# Mutating a minibinder against Ribonuclease PH

The target was Ribonuclease PH from Pseudomonadota.

Target sequence: MIGRSLRSVVDLPALGEISITLDCDVLNADGGTRCASITGAWVALRLALGKLVAAHVLRQLPLRGQVAAVSCGLTEAGPVLDLDYAEDSAAAADTNFVLTADRRIVEIQATAEDAPFMEDSFTAMFDLARQGVSVLFDAQTAAVNAAEGH

Starting binder sequence: GTVWFLVPPGYAVEFDEDTLRFDVRPISPEEYEEVAADFDEVEDGGPELRVRQRTPASRARAERRAARR

The predicted pose of the binder on its target:
């Protein structure tokens, strides 16, 4: 899942014979760890590829852009970016969004818990997810810049 | 939750989804080799991009090794 999401923004042919290995350790396995793993793994991958470009192993960065993931639950009060809410078992729906910075969709998982939810509720969750990943894209950019000395 | 990544050539990246904070630091080849031994491949990323994760069993092994120091 992490690898598939990352592959969606990597120009794999440009890697040639290079293989990148990411070692992921989840320190607090609460829920939403998959989304956090995708968001964090992009930064690690970006930094690794950036070093290969700086070392002239690659001519250019083989990334199409950023990818990040968020979870969104549907509660009685509406959509919430929070899989770890107090009434988690009472949520009407649970969705996961994997989105790119250029507004493309890598993956959407949406499941109604008991009763089906309205299409308008999905739209509201998606709008909230778009706002959520925008914050994550900024955080990813800041982390890369800090690590590379920008 | 908090996730932690190791990637050649030599970064450790920590991400805390609750605070939205990254902590990135260089990691020596020696430190990488010590930590990397405890990862199992549990997620398919394809041959060009491999993702390895710690399982509960491999985490227990890592904790026992750290305790013997």
């Amino acid at each position: 899942m992490i690898g598939r999401s990352l592959r969606s923004v990597v120009d794999l042919p440009a890697l040639g014979e290079i293989s990148i290995t990411l070692d992921c350790d989840v320190l607090n396995a609460d829920g939403g760890t998959r989304c956090a793993s995708i968001t964090g793994a992009w930064v690690a991958l970006r930094l690794a590829l950036g070093k290969l470009v700086a070392a002239h192993v690659l001519r250019q960065l083989p990334l199409r852009g950023q990818v990040a993931a968020v979870s969104c639950g549907l509660t009685e009060a509406g959509p919430v970016l929070d899989l770890d809410y107090a009434e988690d078992s009472a949520a009407a729906a649970d969705t996961n969004f994997v989105l790119t910075a250029d507004r493309r969709i890598v993956e959407i998982q949406a499941t109604a818990e008991d009763a089906p939810f309205m299409e308008d509720s999905f739209t509201a969750m998606f709008d909230l997810a778009r706002q959520g990943v925008s914050v994550l894209f900024d955080a990813q950019t800041a982390a890369v810049n800090a690590a590379e000395g920008h | 939750g908090t996730v932690w990544f190791l990637v050649p050539p030599g970064y450790a990246v920590e991400f805390d989804e609750d605070t939205l904070r990254f902590d990135v630091r260089p990691i020596s080849p020696e430190e990488y080799e010590e930590v990397a031994a405890d990862f199992d491949e549990v997620e398919d990323g394809g041959p060009e991009l491999r993702v390895r994760q710690r399982t509960p069993a491999s985490r227990a092994r890592a904790e026992r090794r750290a305790a013997r120091r």

All structures and binding outcomes here were predicted by computer, and none was measured.

## 1. F5L/V24L

Mutant F5L/V24L was classed as lowering predicted affinity. In the starting binder, strand residue F5 only grazed target D23 and C24, while V24, on another strand, rested against target L47 and A147. The mutant had no reliable pose, so neither leucine could be singled out.

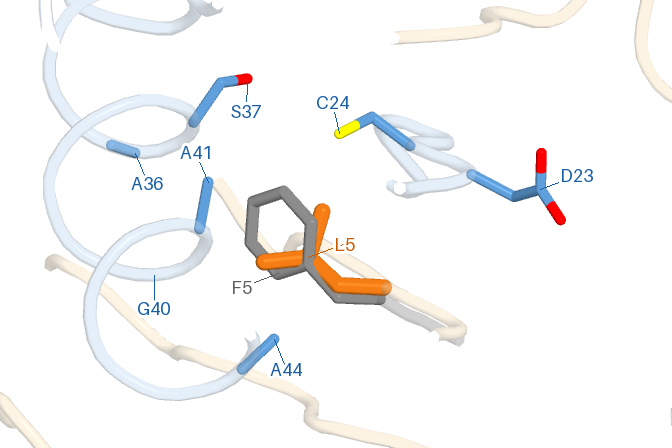
F5L near target D23, C24 and S37, with the old side chain gray, the new one orange and target residues blue. In every panel, a dashed line is a polar contact in that particular model; the text counts only contacts that most of the models share.

## 2. R52Q

The predicted effect of R52Q on binding was unfavorable. Binder R52 lay on a strand that paired with the backbone of target L22 and C24, and its side chain formed a salt bridge with target D23. The mutant could not be placed confidently, plausibly because neutral glutamine could not replace that charge pairing.

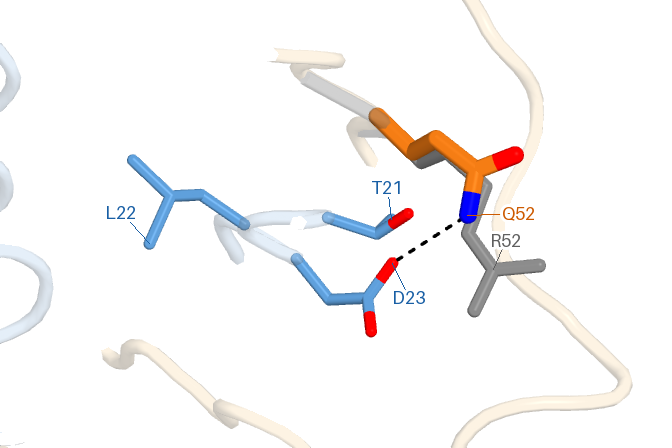
R52Q beside target T21, L22 and D23.

## 3. Y11R

The Y11R mutant was expected to bind less tightly than the current lead, still the starting design. The binder's strand tyrosine had lain against target L47 and K51. No dependable pose emerged, but arginine probably suited this spot poorly, removing a flat ring and bringing positive charge near a lysine.

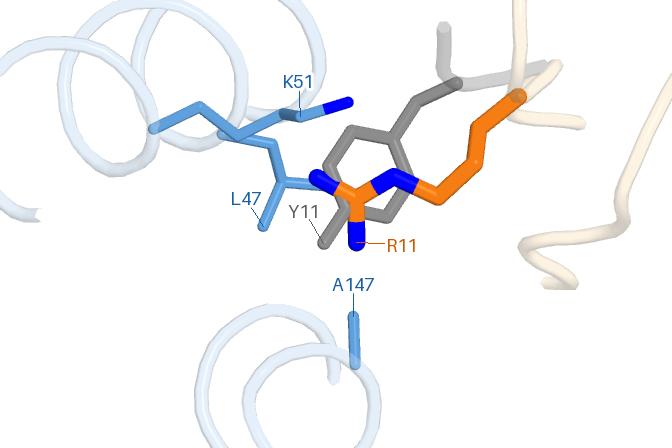
Y11R near target L47, K51 and A147.

## 4. G45Q/P47N

Here G45Q/P47N lowered predicted binding. Binder G45, on a strand, had brushed target G3 and R7, and the backbone of loop residue P47 had hydrogen-bonded to target S19. Glycine and proline both shape turns, so replacing them may have disturbed the local backbone, although the mutant's pose was too uncertain to tell.

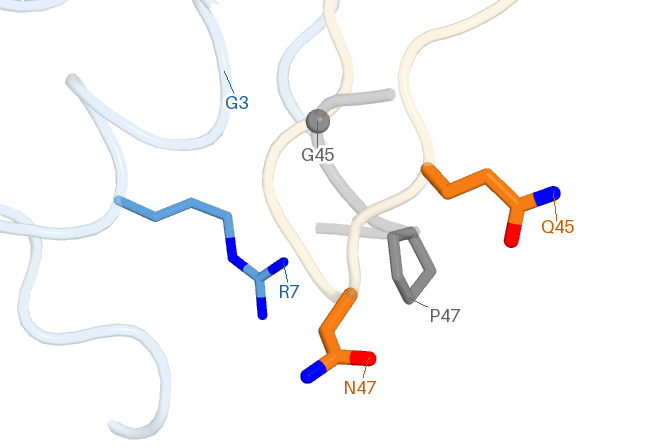
G45Q/P47N laid onto the earlier design's pose, near target G3 and R7.

## 5. R50I

Mutant R50I was classed as preserving predicted affinity. Isoleucine kept this binder strand's backbone hydrogen bonds to target I20 and L22 and added packing against target T21. The position seemed to work mainly through its backbone. R50I was not carried forward.

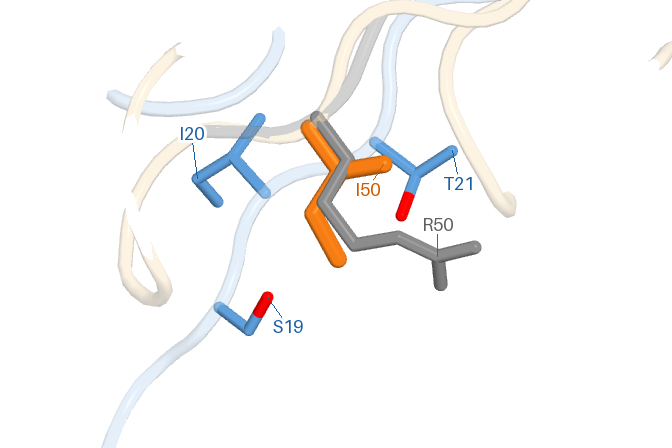
R50I beside target S19, I20 and T21.

## 6. E43V

E43V had essentially no effect on predicted binding. Neither glutamate nor valine at this binder strand position touched the target consistently, which probably explained the tolerance. Binder R54 lost a backbone hydrogen bond to target C24 at no evident cost. The current lead stayed unchanged.

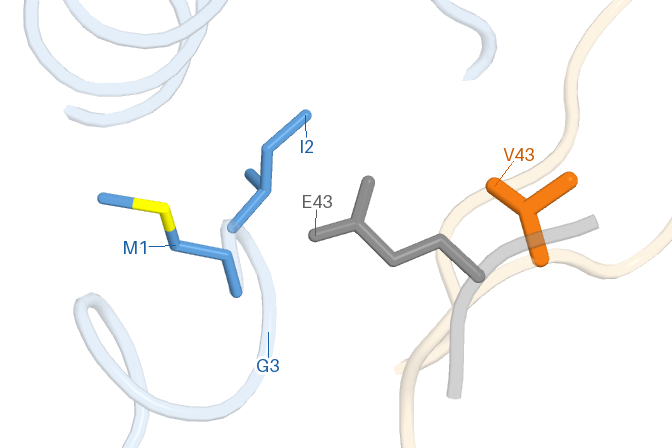
E43V near target M1, I2 and G3.

## 7. F15M

The F15M mutant was expected to bind less tightly than the current lead. Methionine on this binder strand touched target A36 and T39, as phenylalanine had. Binder W4 and F5 gained contacts, but binder F22 slipped off target G40. A rigid ring may have covered these small helix residues better than a flexible chain.

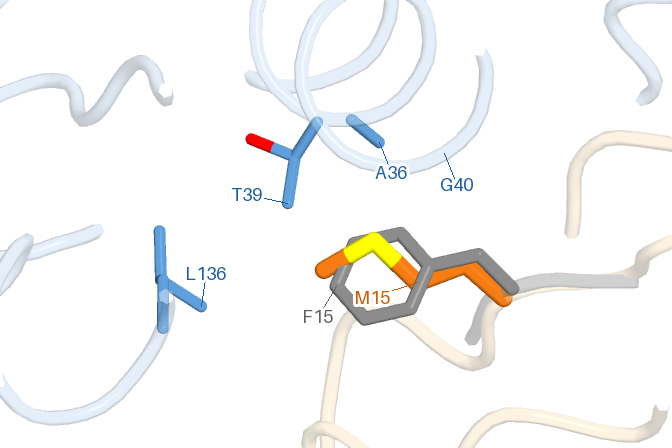
F15M against target A36, T39, G40 and L136.

## 8. F5Y

Here F5Y kept predicted binding steady. Whereas the binder's phenylalanine had hardly reached the target, tyrosine packed against target C24, S37, G40, A41 and A44 and hydrogen-bonded to the S37 backbone. The extra contacts brought no clear benefit, for reasons the structure left open, and F5Y was set aside.

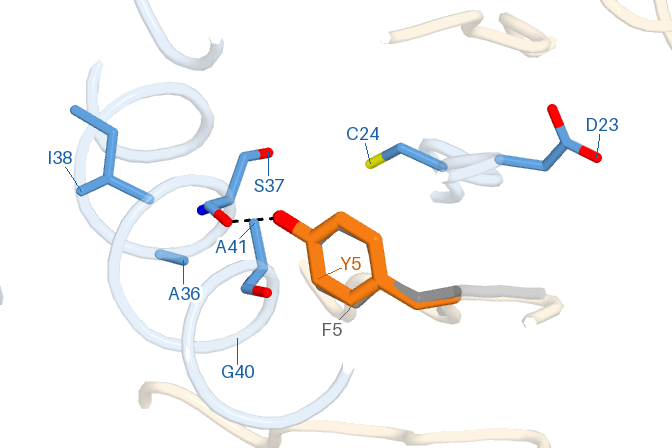
F5Y among target C24, S37, G40 and A41.

## 9. V24I

Mutant V24I was classed as leaving predicted affinity about the same. The larger binder side chain kept target L47 and A147 and also reached A143, so this hydrophobic patch apparently had room for another carbon. Among the changes elsewhere, binder E17 came close to the like-charged target D82. V24I was not retained.

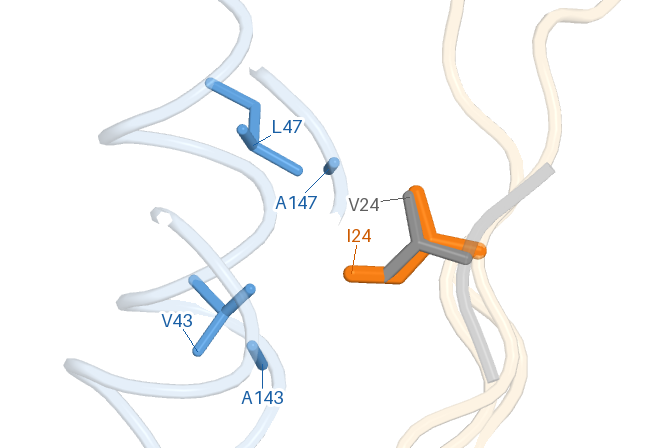
V24I near target L47, A143 and A147.

## 10. F15P

The predicted effect of F15P was strongly unfavorable, and no credible pose remained. Proline removed the ring that had covered target A36 and T39. It also lacks the backbone NH used in strand pairing, so damage to the binder's sheet may explain why it fared worse than methionine.

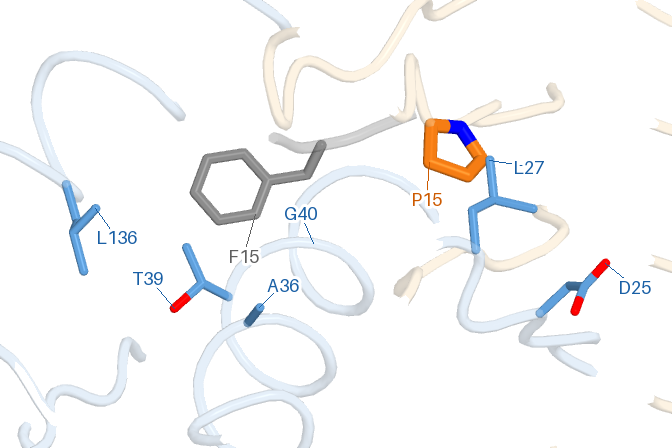
F15P laid onto the earlier design's pose, near target A36, T39 and G40.

## 11. W4V

The W4V mutant was expected to bind more tightly and became the current lead. Tryptophan on the binder's first strand had only skimmed target D23, C24 and D25, whereas valine packed against target V26, A36 and S37. Binder T2 gained target T33 and A36, and binder V3 paired with the backbone of target L27, although some contacts elsewhere disappeared. The small, strand-favoring valine probably let the whole strand settle against the target.

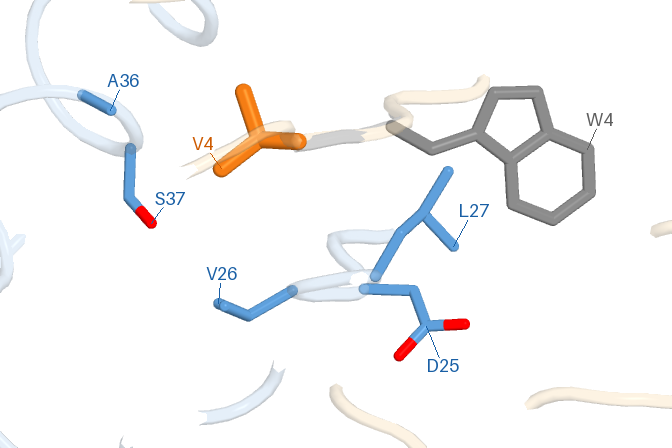
W4V near target V26, A36 and S37.

## 12. Q53F

Here Q53F, added to W4V, lowered predicted binding. Glutamine on this binder strand had only light contact with target I2 and C24, and phenylalanine packed against both, plus V26. However, binder V3 lost its backbone pairing with target L27, which passed to binder T2. The ring may have displaced the first strand in this background.

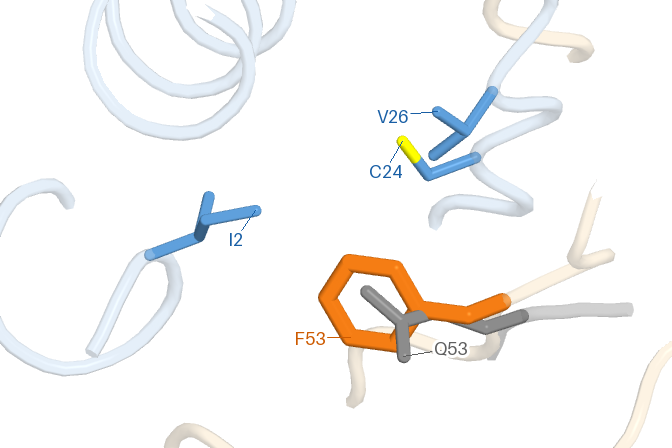
Q53F beside target I2, C24 and V26.

## 13. F5R/L6V

Mutant F5R/L6V was classed as sharply lowering predicted affinity, with no trustworthy pose. In the current lead, binder F5 paired with the backbone of target D25 and packed against target L27, while binder L6 covered target C24, G40, A41 and A44. Either the new charge or the shorter side chain could have unsettled this strand.

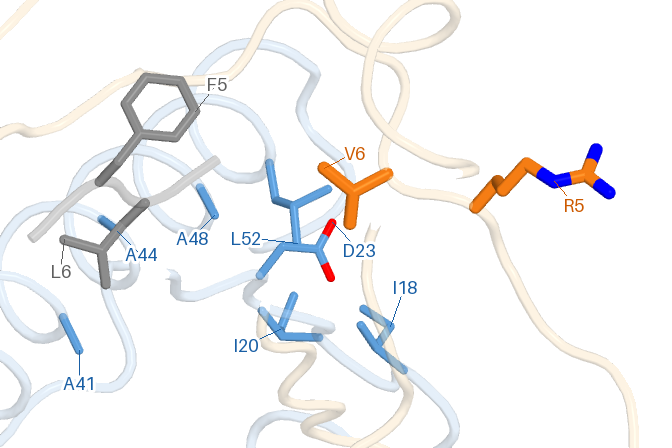
F5R/L6V laid onto the earlier design's pose, near target D23, A41 and A44.

## 14. P8A

The predicted effect of P8A was favorable, making W4V/P8A the current lead. Alanine touched target A44 just as proline had, while binder V13 and V24 regained contact with target V43 and L47, respectively. Removing proline's backbone constraint from the first strand may have helped the neighboring strands seat themselves.

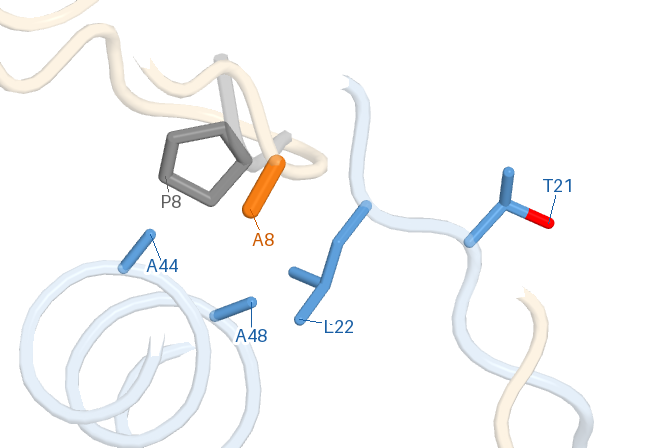
P8A near target L22, A44 and A48.

## 15. F15L/F22M

The F15L/F22M mutant was expected to bind far less tightly than the current lead. At binder position 15, leucine kept target T39 but lost A36 and G40. At strand position 22, methionine kept target A139, Q140 and A143 but lost T39, G40 and V43. Removing both rings apparently uncovered much of one target helix, though their separate shares were unknown.

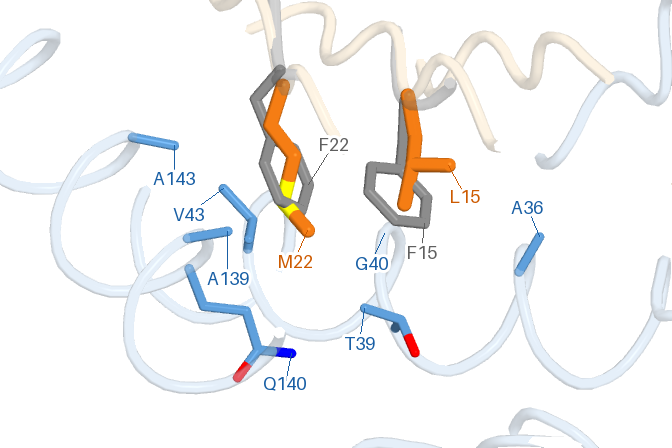
F15L/F22M near target T39, G40, V43 and A143.

## 16. A36I/E48T

Here A36I/E48T raised predicted binding, and both mutations joined the current lead. On a binder helix, A36 had scarcely touched target D23, whereas isoleucine packed against target T21. In a binder loop, threonine kept E48's contact with target L12 and backbone pairing with I20, and added target L15. An uncharged side chain plausibly suited those leucines, but either mutation could have supplied the gain.

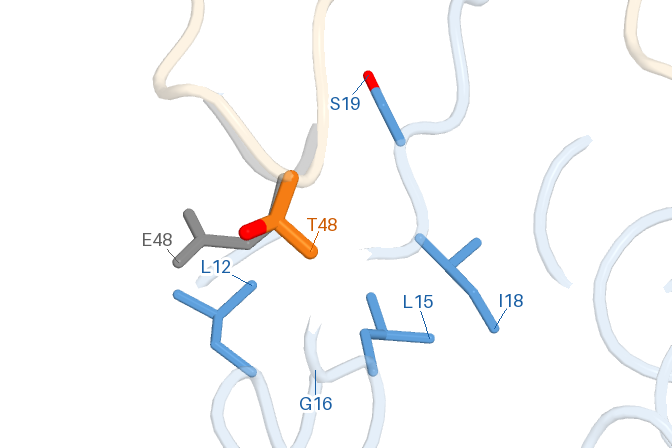
E48T near target L12, L15 and S19.

## 17. L6V/Q53F

Mutant L6V/Q53F was classed as preserving predicted affinity and was not adopted. Binder V6 kept leucine's contacts with target C24, G40 and A41 and added A44. Binder F53 traded glutamine's hydrogen bonds to target T33 and S37 for packing against them and R34, while keeping target I2 and V26.

Q53F alone had been unfavorable, so its effect seemed to depend on context. The tolerance of L6V cast suspicion on F5R in mutant 13, although the backgrounds differed.

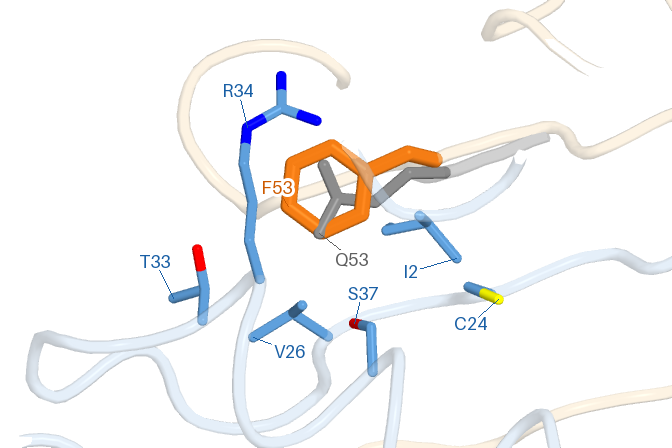
Q53F among target I2, V26, T33, R34 and S37.

## The best design and what the predictions favored

The best design carried W4V/P8A/A36I/E48T. It was predicted to bind far better than the start, with a confidently modelled interface.

Final binder sequence: GTVVFLVAPGYAVEFDEDTLRFDVRPISPEEYEEVIADFDEVEDGGPTLRVRQRTPASRARAERRAARR

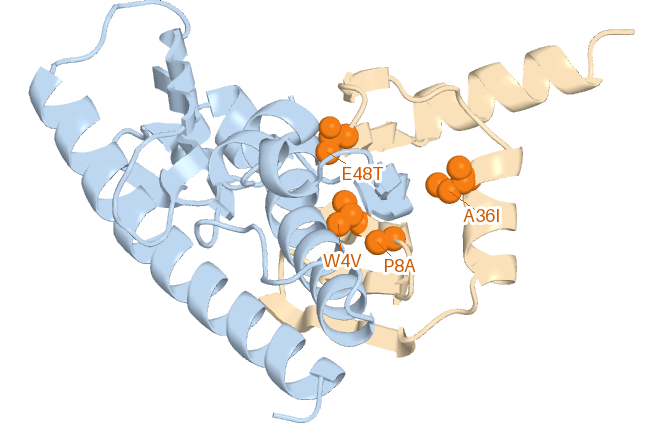
The whole final complex, with the target pale blue, the binder pale orange and side chains that differ from the start as orange spheres.

The predictions favored backbone pairing with the target's strands. Binder V3, F5 and V7 paired along target D23 to N28, and binder T48, R50, R52 and R54 along target I20 to V26. On the first strand, valine was preferred to tryptophan at position 4, and alanine to proline at position 8. Binder I36 and T48 were favored as a pair.

Against the target's helices, the predictions favored aromatic rings at binder positions 11, 15 and 22, the last tested only in a double mutant. Valine or isoleucine served at position 24. Positive charge suited the target's acidic strand residues: binder R52 met target D23, and the untested R54 and R59 met target D25.

The changes to avoid were neutralizing binder R52, placing arginine at position 11, replacing F15 (above all with proline), and replacing G45 and P47 together. Arginine at position 5 was suspect, and added contacts alone, as with F5Y or Q53F, did not ensure better predicted binding.